The binder covers a largely nonpolar patch on a carrier domain-containing protein from Microbacteriaceae: an alanine-rich helix face with charged residues at one end, the loop that follows it, and the edge of another helix. The binder is a nanobody, and both chains are numbered sequentially, without an antibody numbering scheme. All structures and binding outcomes here are computed rather than measured.

Target: MPWWPPSDGATDPTTGRRERPPTTGKEHMSPSEALERARALAAAVVPDDLTDVGGDEDLRDYGLDSVRVIGLLTAVRDAGGAIEYADVVGGTTLEILAAALASAHPAHQEGE

Starting nanobody: EVQLVESGGGLVQAGGSLRLSCVASGIIVSISIMAWYRQPPGNERDWVATILGDHITYADSVKGRFTVSRDNAKNTLYLQMNSLEPEDTATYYCWDVINNIWGQGTLVTVSS

Modelled complex:
């Protein structure tokens, strides 16, 4: 059981006995998986430790500047998320990125 | 297809060192967003580090003790772990964040 999501004891995505969903990107990503994916992508562009960063915290407090935000949005789109700069004008948060990743476009991952 | 295989885990005394490897196929590690995560026994999977190109971000709990590197000719990501503490005991995973592909993990046990 090495995979995601974290074993936090929460009633995770498919309530019931949680047949641990496969980690492949073709199925719906649970909210906690999407949040951690957002954290890892943000960590690719900012210098600070994001371990304890809450999902609603503004990443500008952790070193995300206007140049880095462009790289971050590109990474989210490469991961299949639909997101635009307008979505983050008021601040970039892990929740915003996670929402984009949770609705990821699966066909993008299969084609060239 | 993308495959990630971690190795290098084992039992080590506190204060010791280990180097973990993540051999990748189906992607080019040097241009990928890769991350190391760890899952302590009975706990959630915790972020350790993220790398993209020459940019590497670490969790504060490992900063200064752990170093991410890669060997592009071998398409391999490394995690050098120094000054290990019992709290570093975990299964360590590498992750291709864009493709959402995890390795199977390698167990590190740090004894007092």
């Amino acid at each position: 059981m090495p995979w995601w999501p974290p074993s936090d004891g929460a009633t995770d995505p498919t309530t019931g006995r949680r047949e641990r969903p496969p980690t492949t990107g073709k199925e719906h990503m649970s909210p906690s998986e999407a949040l951690e994916r957002a954290r890892a992508l943000a960590a690719a562009v900012v210098p600070d430790d994001l371990t304890d960063v809450g999902g609603d915290e503004d990443l500008r407090d952790y070193g995300l500047d206007s140049v880095r935000v462009i790289g971050l949005l590109t990474a989210v789109r490469d991961a299949g998320g639909a997101i635009e700069y307008a979505d983050v004008v008021g601040g970039t948060t892990l929740e915003i990125l996670a929402a984009a990743l949770a609705s990821a476009h699966p066909a993008h991952q299969e084609g060239e | 297809e993308v495959q990630l295989v971690e190795s290098g885990g084992g039992l080590v005394q506190a204060g010791g060192s280990l180097r973990l490897s993540c051999v990748a196929s189906g992607i080019i590690v040097s241009i990928s967003i890769m991350a190391w995560y760890r899952q302590p026994p009975g706990n959630e999977r915790d972020w350790v580090a993220t790398i993209l190109g020459d940019h590497i971000t670490y969790a504060d709990s490992v900063k200064g003790r752990f170093t991410v590197s890669r060997d592009n000719a071998k398409n391999t990501l490394y995690l050098q772990m120094n000054s290990l503490e019992p709290e570093d005991t975990a299964t360590y995973y590498c992750w291709d964040v864009i493709n959402n592909i995890w390795g199977q993990g390698t167990l590190v046990t740090v004894s007092s």

Each round makes swaps in the reference, the best nanobody so far, and is compared with it.

## Round 1: position 31

Ile31 in CDR1, which has no steady target contact, changes to Asn. Predicted binding is stronger, and Asn31 is carried forward. The pose shifts, but the asparagine has no steady contact either, so any benefit is probably indirect.

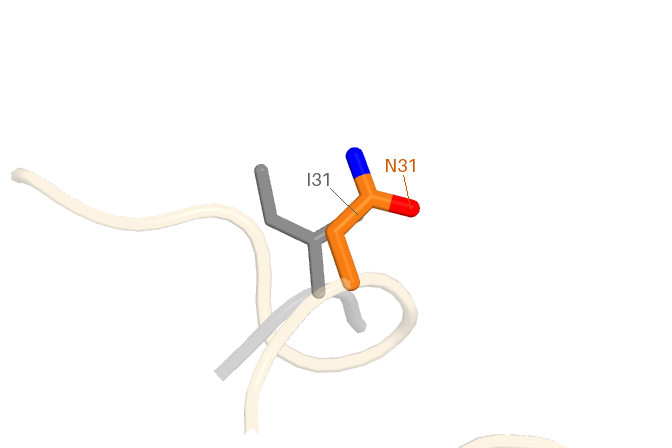
Ile31 to Asn, old side chain gray and new orange, with no target residue (blue in these close-ups) near enough to draw. Here and below, any dashes link polar atoms that lie close in one sampled model; the text follows the consensus of the predictions, so the two can differ.

## Round 2: positions 97, 99 and 101

CDR3 takes Val97 to Tyr, Asn99 to Asp and Ile101 to Leu. Val97 packs against target Ala40 and Leu41, and its backbone hydrogen-bonds to target Arg37. Asn99 grazes that arginine, while Ile101 has no steady contact. Predicted affinity falls sharply, and no reliable pose emerges. Tyrosine may overfill the valine's site, though the swaps cannot be separated.

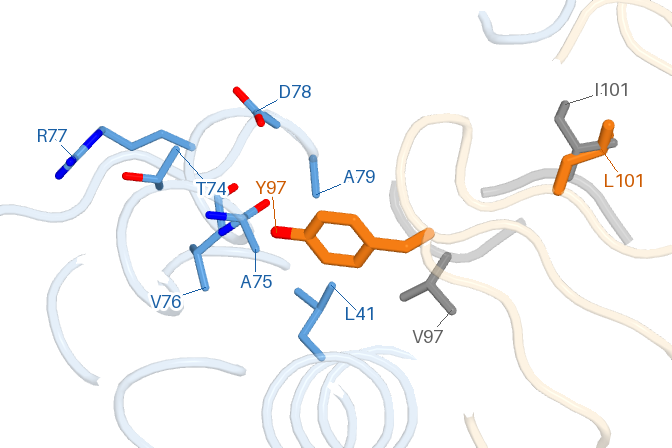
Val97 to Tyr and Ile101 to Leu, laid onto the reference pose near target Leu41, Ala75 and Ala79.

## Round 3: position 55

CDR2 takes His55 to Phe, where the histidine now only brushes target Ala44. This variant is predicted to bind more tightly and becomes the reference. Phe55 lies against target Ala44, Val45, Val46 and Pro47, and its nonpolar ring likely suits this hydrophobic helix end better than a polar imidazole.

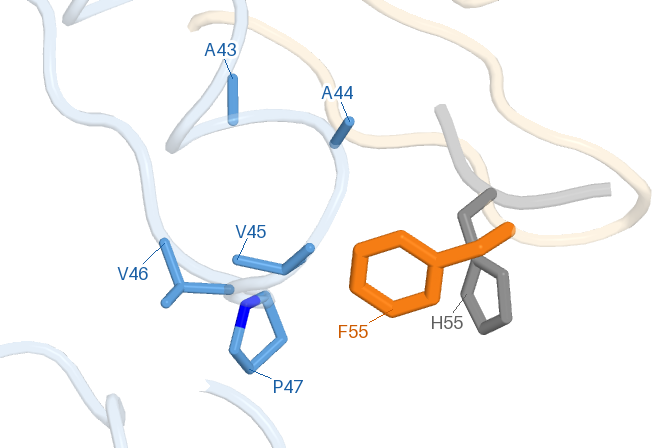
His55 to Phe, with target Ala43 through Pro47.

## Round 4: positions 33, 50 and 99

The swaps are Ile33 to Val, Thr50 to Ile and Asn99 to Ser. Ile33 rests on target Ala44, Thr50 on target Ala43 and Ala44, and Asn99 skims target Arg37. Predicted binding is much weaker, with no dependable pose. Reshaping two side chains over the same alanine may spoil a close fit.

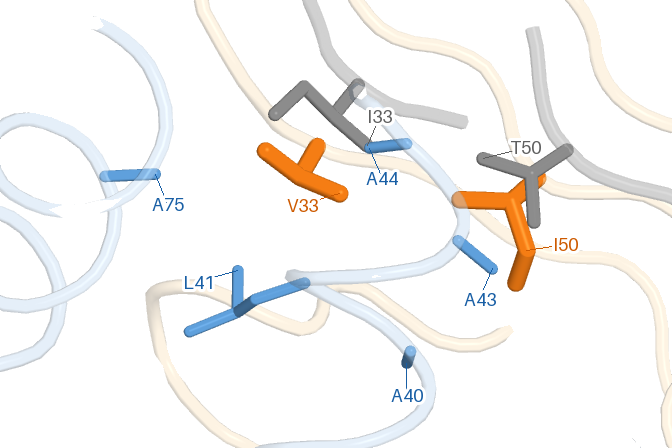
Thr50 to Ile and Ile33 to Val, with target Ala40, Leu41, Ala43 and Ala44.

## Round 5: position 97

Val97 to Ala trims the side chain resting on target Ala40 and Leu41. Predicted affinity drops steeply, and the model cannot place the binder reliably. Alanine retains the backbone groups that can bond to target Arg37, so the missing methyl groups probably matter.

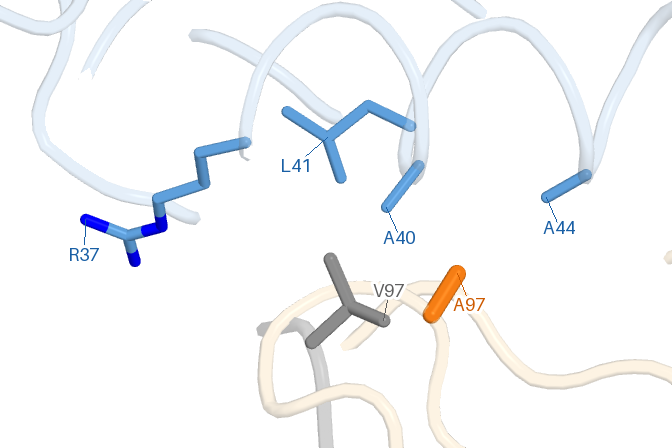
Val97 to Ala, with target Arg37, Ala40, Leu41 and Ala44.

## Round 6: position 95

Trp95 to Met replaces a CDR3 ring spanning target Glu36, Arg37 and Ala40. The variant is predicted to bind far more weakly. Of these, methionine reaches only Arg37. The pose shifts, adding contacts with target Ala40 but costing binder Tyr37 its hydrogen bond to target Glu36. The broad indole may brace the whole arrangement.

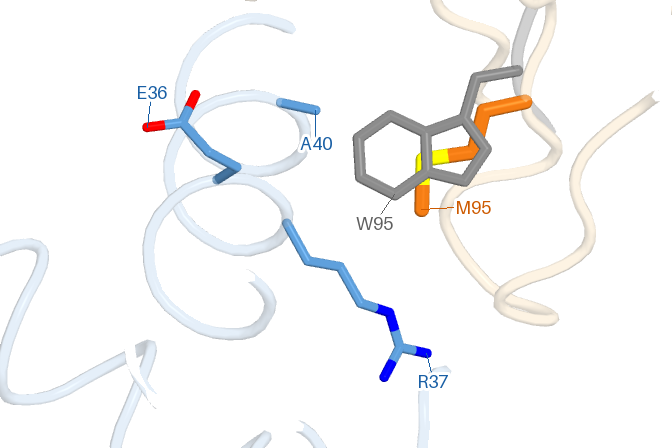
Trp95 to Met, with target Glu36, Arg37 and Ala40.

## Round 7: positions 50, 52 and 55

CDR2 takes Thr50 to Gly, Leu52 to Gln and Phe55 to Tyr. All three original residues press on target Ala44, with Thr50 also covering Ala43 and Phe55 extending to Pro47. Predicted binding is far weaker. In a shifted pose, Gly50 has no steady contact, Gln52 and Tyr55 only graze the helix, and binder Ile33 leaves target Ala44. Lost nonpolar packing likely explains the decline.

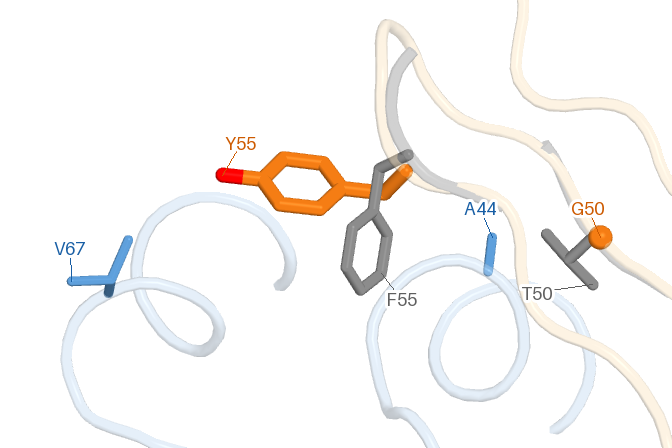
Phe55 to Tyr and Thr50 to Gly, with the old binder laid onto the new pose near target Ala44 and Val67.

## Round 8: position 52

Leu52 to Asp alters a side chain lying on target Ala44. Predicted affinity falls heavily, and no convincing pose is found. A short carboxylate is probably costly to strip of water beside a methyl group that offers nothing in return.

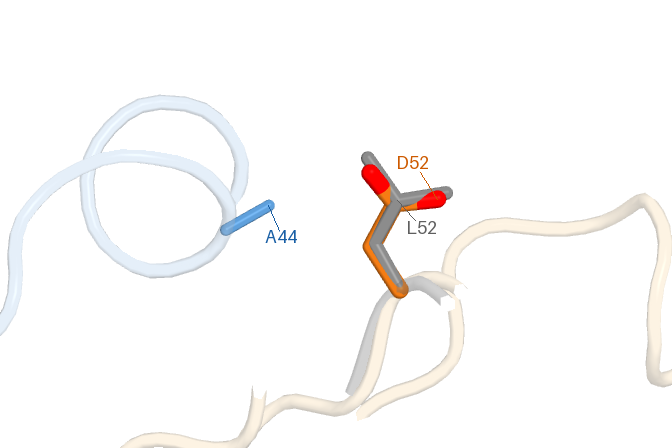
Leu52 to Asp, laid onto the reference pose beside target Ala44.

## Round 9: position 55

Phe55 to Thr replaces the ring covering target Ala44 through Pro47. Much weaker binding is predicted. Threonine just brushes Ala44 and seems too short to reach the loop. Binder Ile101 picks up a contact with target Thr24, which does not compensate.

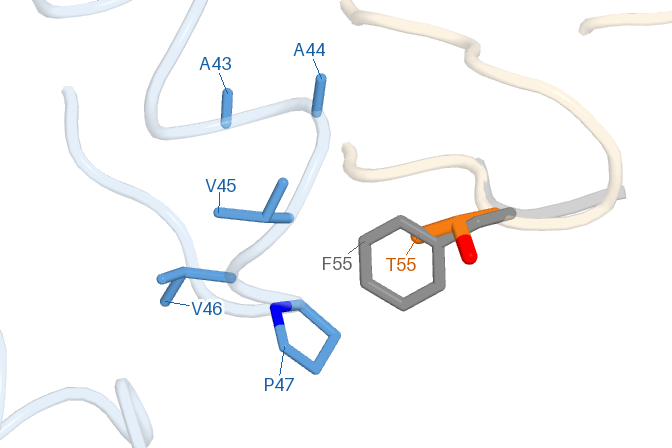
Phe55 to Thr, with target Ala43 through Pro47.

## Round 10: positions 52, 55 and 58

This round combines Leu52 to Tyr, Phe55 to Tyr and Tyr58 to His. Leu52 sits on target Ala44, Phe55 spans target Ala44 through Pro47, and Tyr58 skims target Asp49. Predicted affinity falls a long way. Tyr52 and His58 keep their predecessors' contacts. Tyr55 hydrogen-bonds to target Arg68 but gives up Val46 and Pro47, possibly a poor trade.

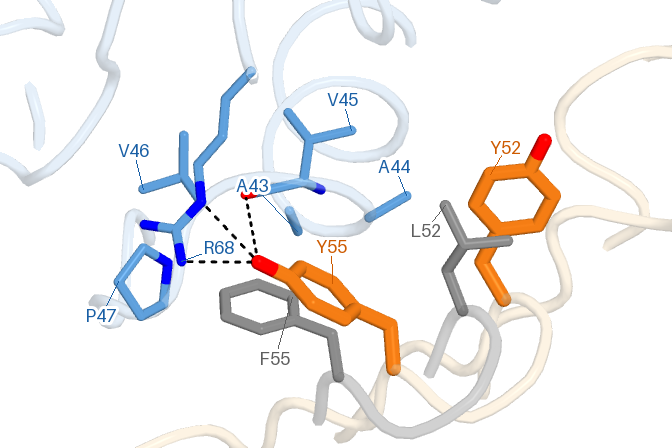
Phe55 to Tyr and Leu52 to Tyr, with target Ala43 through Pro47 and Arg68.

## Round 11: positions 33, 52 and 58

Ile33 to Tyr and Leu52 to Asn change two residues on target Ala44, while Tyr58 to Ser changes one grazing target Asp49. Predicted binding is essentially unchanged, and the reference stays. The pose is different: Tyr33 hydrogen-bonds to target Glu36 and packs against Glu36, Arg39 and Ala40, Asn52 brushes target Ala43, and Ser58 has no steady contact. This says little about how these swaps would suit the reference pose.

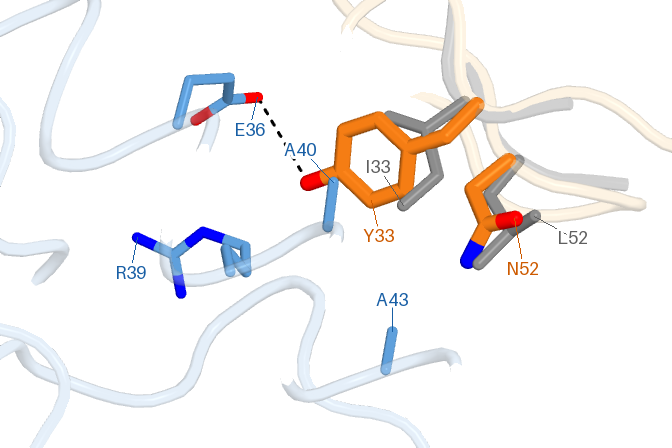
Ile33 to Tyr and Leu52 to Asn, with the old binder laid onto the new pose near target Glu36, Arg39, Ala40 and Ala43.

## Round 12: position 100

Asn100 to Val changes a CDR3 residue lying against target Arg37. The nanobody is predicted to bind much more weakly and has no trustworthy pose. Asparagine may suit this charged neighborhood, or support a loop shape that branched valine disfavors.

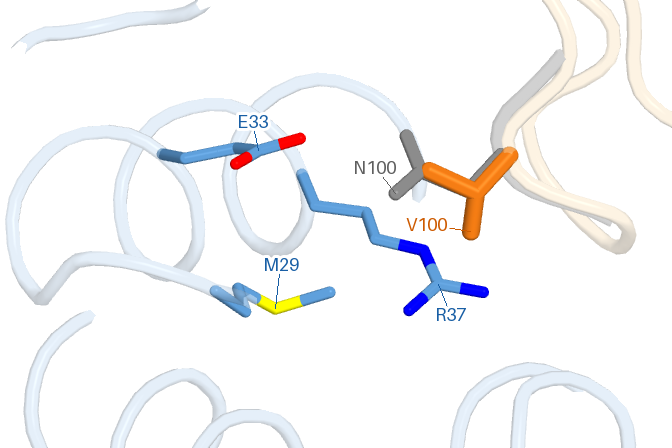
Asn100 to Val, laid onto the reference pose near target Met29, Glu33 and Arg37.

## Round 13: position 55

Phe55 to Trp enlarges the ring on target Ala44 through Pro47. Predicted affinity falls markedly. Tryptophan touches the same residues, and the framework even gains packing on target Glu36 and Thr51, so the contacts do not explain the loss.

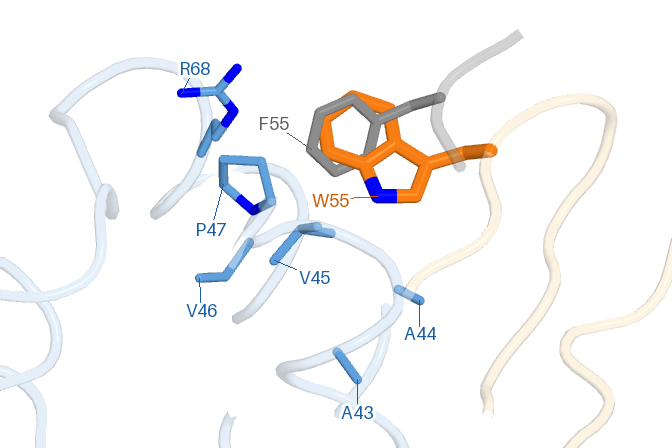
Phe55 to Trp, with target Ala43 through Pro47 and Arg68.

## Round 14: position 55

Phe55 to Tyr, alone this time, adds a hydroxyl to the ring over target Ala44 through Pro47. Predicted binding is weaker. Tyrosine keeps only a glancing contact with Ala44, suggesting that the hydroxyl prevents the ring from settling as phenylalanine does.

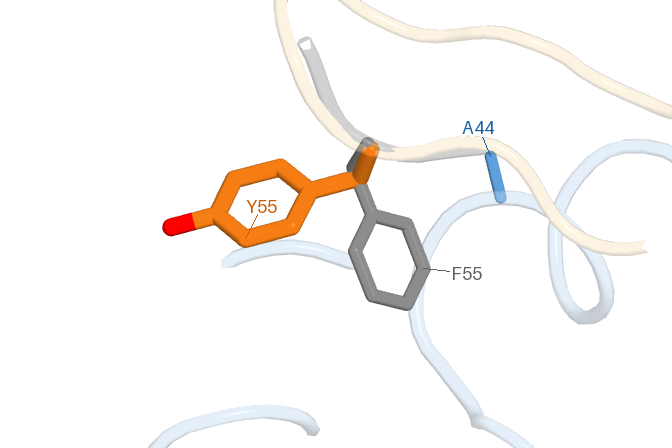
Phe55 to Tyr, with the old binder laid onto the new pose beside target Ala44.

## Round 15: positions 52, 58 and 99

The swaps are Leu52 to Arg, Tyr58 to Val and Asn99 to Val. Leu52 packs against target Ala44, while Tyr58 and Asn99 lightly touch target Asp49 and Arg37, respectively. Predicted affinity rises substantially, and all three enter the reference. Arg52 still rests on Ala44, plausibly through its aliphatic stem. Val58 has no steady contact, and Val99 grazes Arg37. The pose shifts, and binder Ile98 loses target Ala75. These contacts do not account for the gain, and no single swap can be credited.

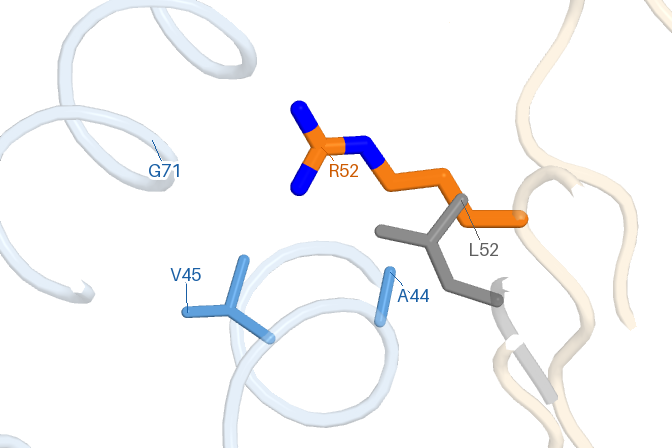
Leu52 to Arg, with target Ala44, Val45 and Gly71.

## Round 16: positions 52, 59 and 97

Arg52 to Tyr, Ala59 to Tyr and Val97 to Tyr come together. Arg52 lies on target Ala44, Ala59 skims target Asp49 and Thr51, and Val97 meets target Arg37, Ala40 and Leu41. Predicted binding is far weaker, without a reliable pose. Crowding at 97 is plausible, as in round 2, but again is not isolated.

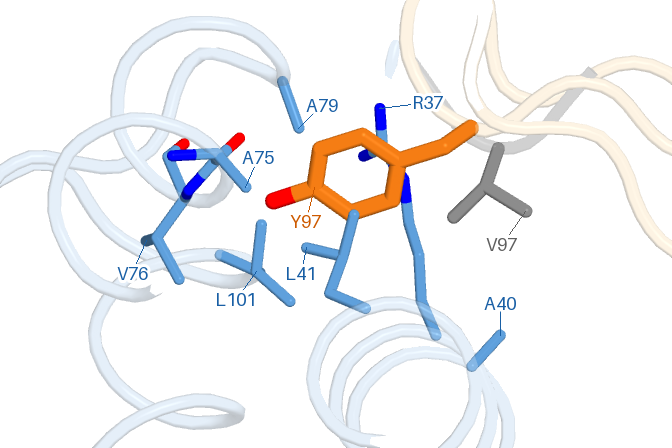
Val97 to Tyr, laid onto the reference pose near target Arg37, Ala40, Leu41 and Ala75.

## Round 17: position 55

Phe55 to His restores the starting residue at the site covering target Ala44 through Pro47. The result is predicted to bind much more weakly. In a shifted pose, histidine packs on Ala44 through Val46 and hydrogen-bonds to the target backbone at Ala43 and Val46. However, both it and binder Thr57 lose target Pro47. The new bonds apparently cannot replace that nonpolar cover.

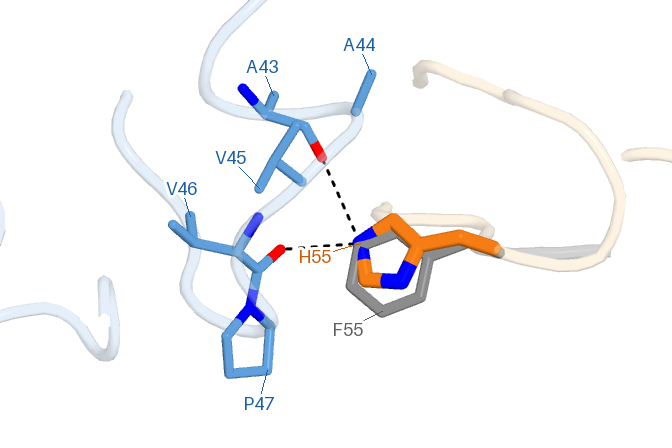
Phe55 to His, with target Ala43 through Pro47.

## Round 18: position 50

Thr50 to Trp replaces a small side chain against target Ala43 and Ala44. Predicted affinity plunges, and no credible pose remains. The indole is probably too bulky for this closely packed spot.

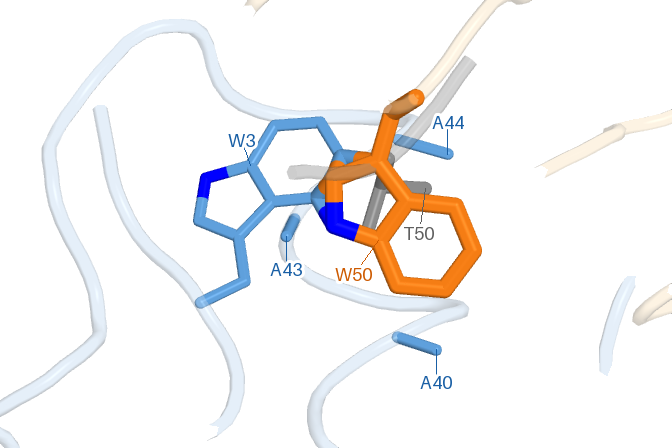
Thr50 to Trp, with target Trp3, Ala40, Ala43 and Ala44.

## What the target wants

The best design comes from round 15 and carries Asn31, Arg52, Phe55, Val58 and Val99. It is predicted to bind far more tightly than the start, with a confidently modelled interface.

Final nanobody: EVQLVESGGGLVQAGGSLRLSCVASGIIVSNSIMAWYRQPPGNERDWVATIRGDFITVADSVKGRFTVSRDNAKNTLYLQMNSLEPEDTATYYCWDVIVNIWGQGTLVTVSS

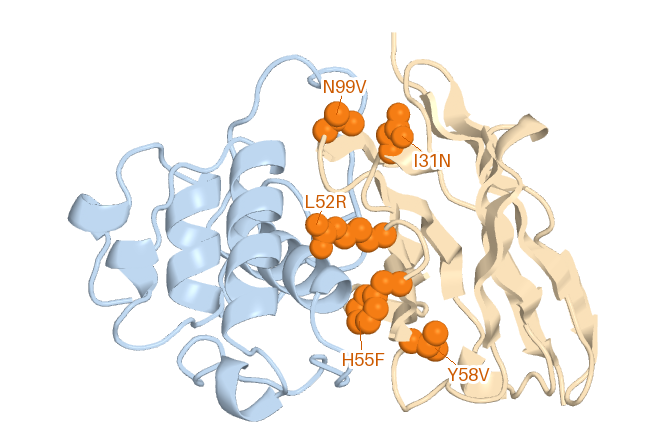
The final complex, target pale blue and binder pale orange, with side chains changed from the start as orange spheres.

The predictions favor closely fitted, mostly nonpolar cover around target Ala44. Binder position 55 does best with phenylalanine, which extends to target Pro47; His, Thr, Tyr and Trp all fall short. Ile33 and a compact Thr50 complete the cover, while binder Thr57 hydrogen-bonds to the backbone of target Ala43. Position 52 accepts Leu or, alongside Val58 and Val99, Arg.

Around target Arg37, the predictions favor a broad Trp95, a branched Val97 and a polar Asn100, with the backbones of binder Val97 and Ile98 bonding to the arginine. In the framework, Tyr37 bonds to target Glu36, Trp47 packs on target Ala43 and Asp49, and Arg45 and Trp102 meet target Trp3.

The predictions argue against Asp at 52, a large ring at 50, shrinking 95 or 97, Val at 100, and trading hydrophobic packing at 55 for hydrogen bonds.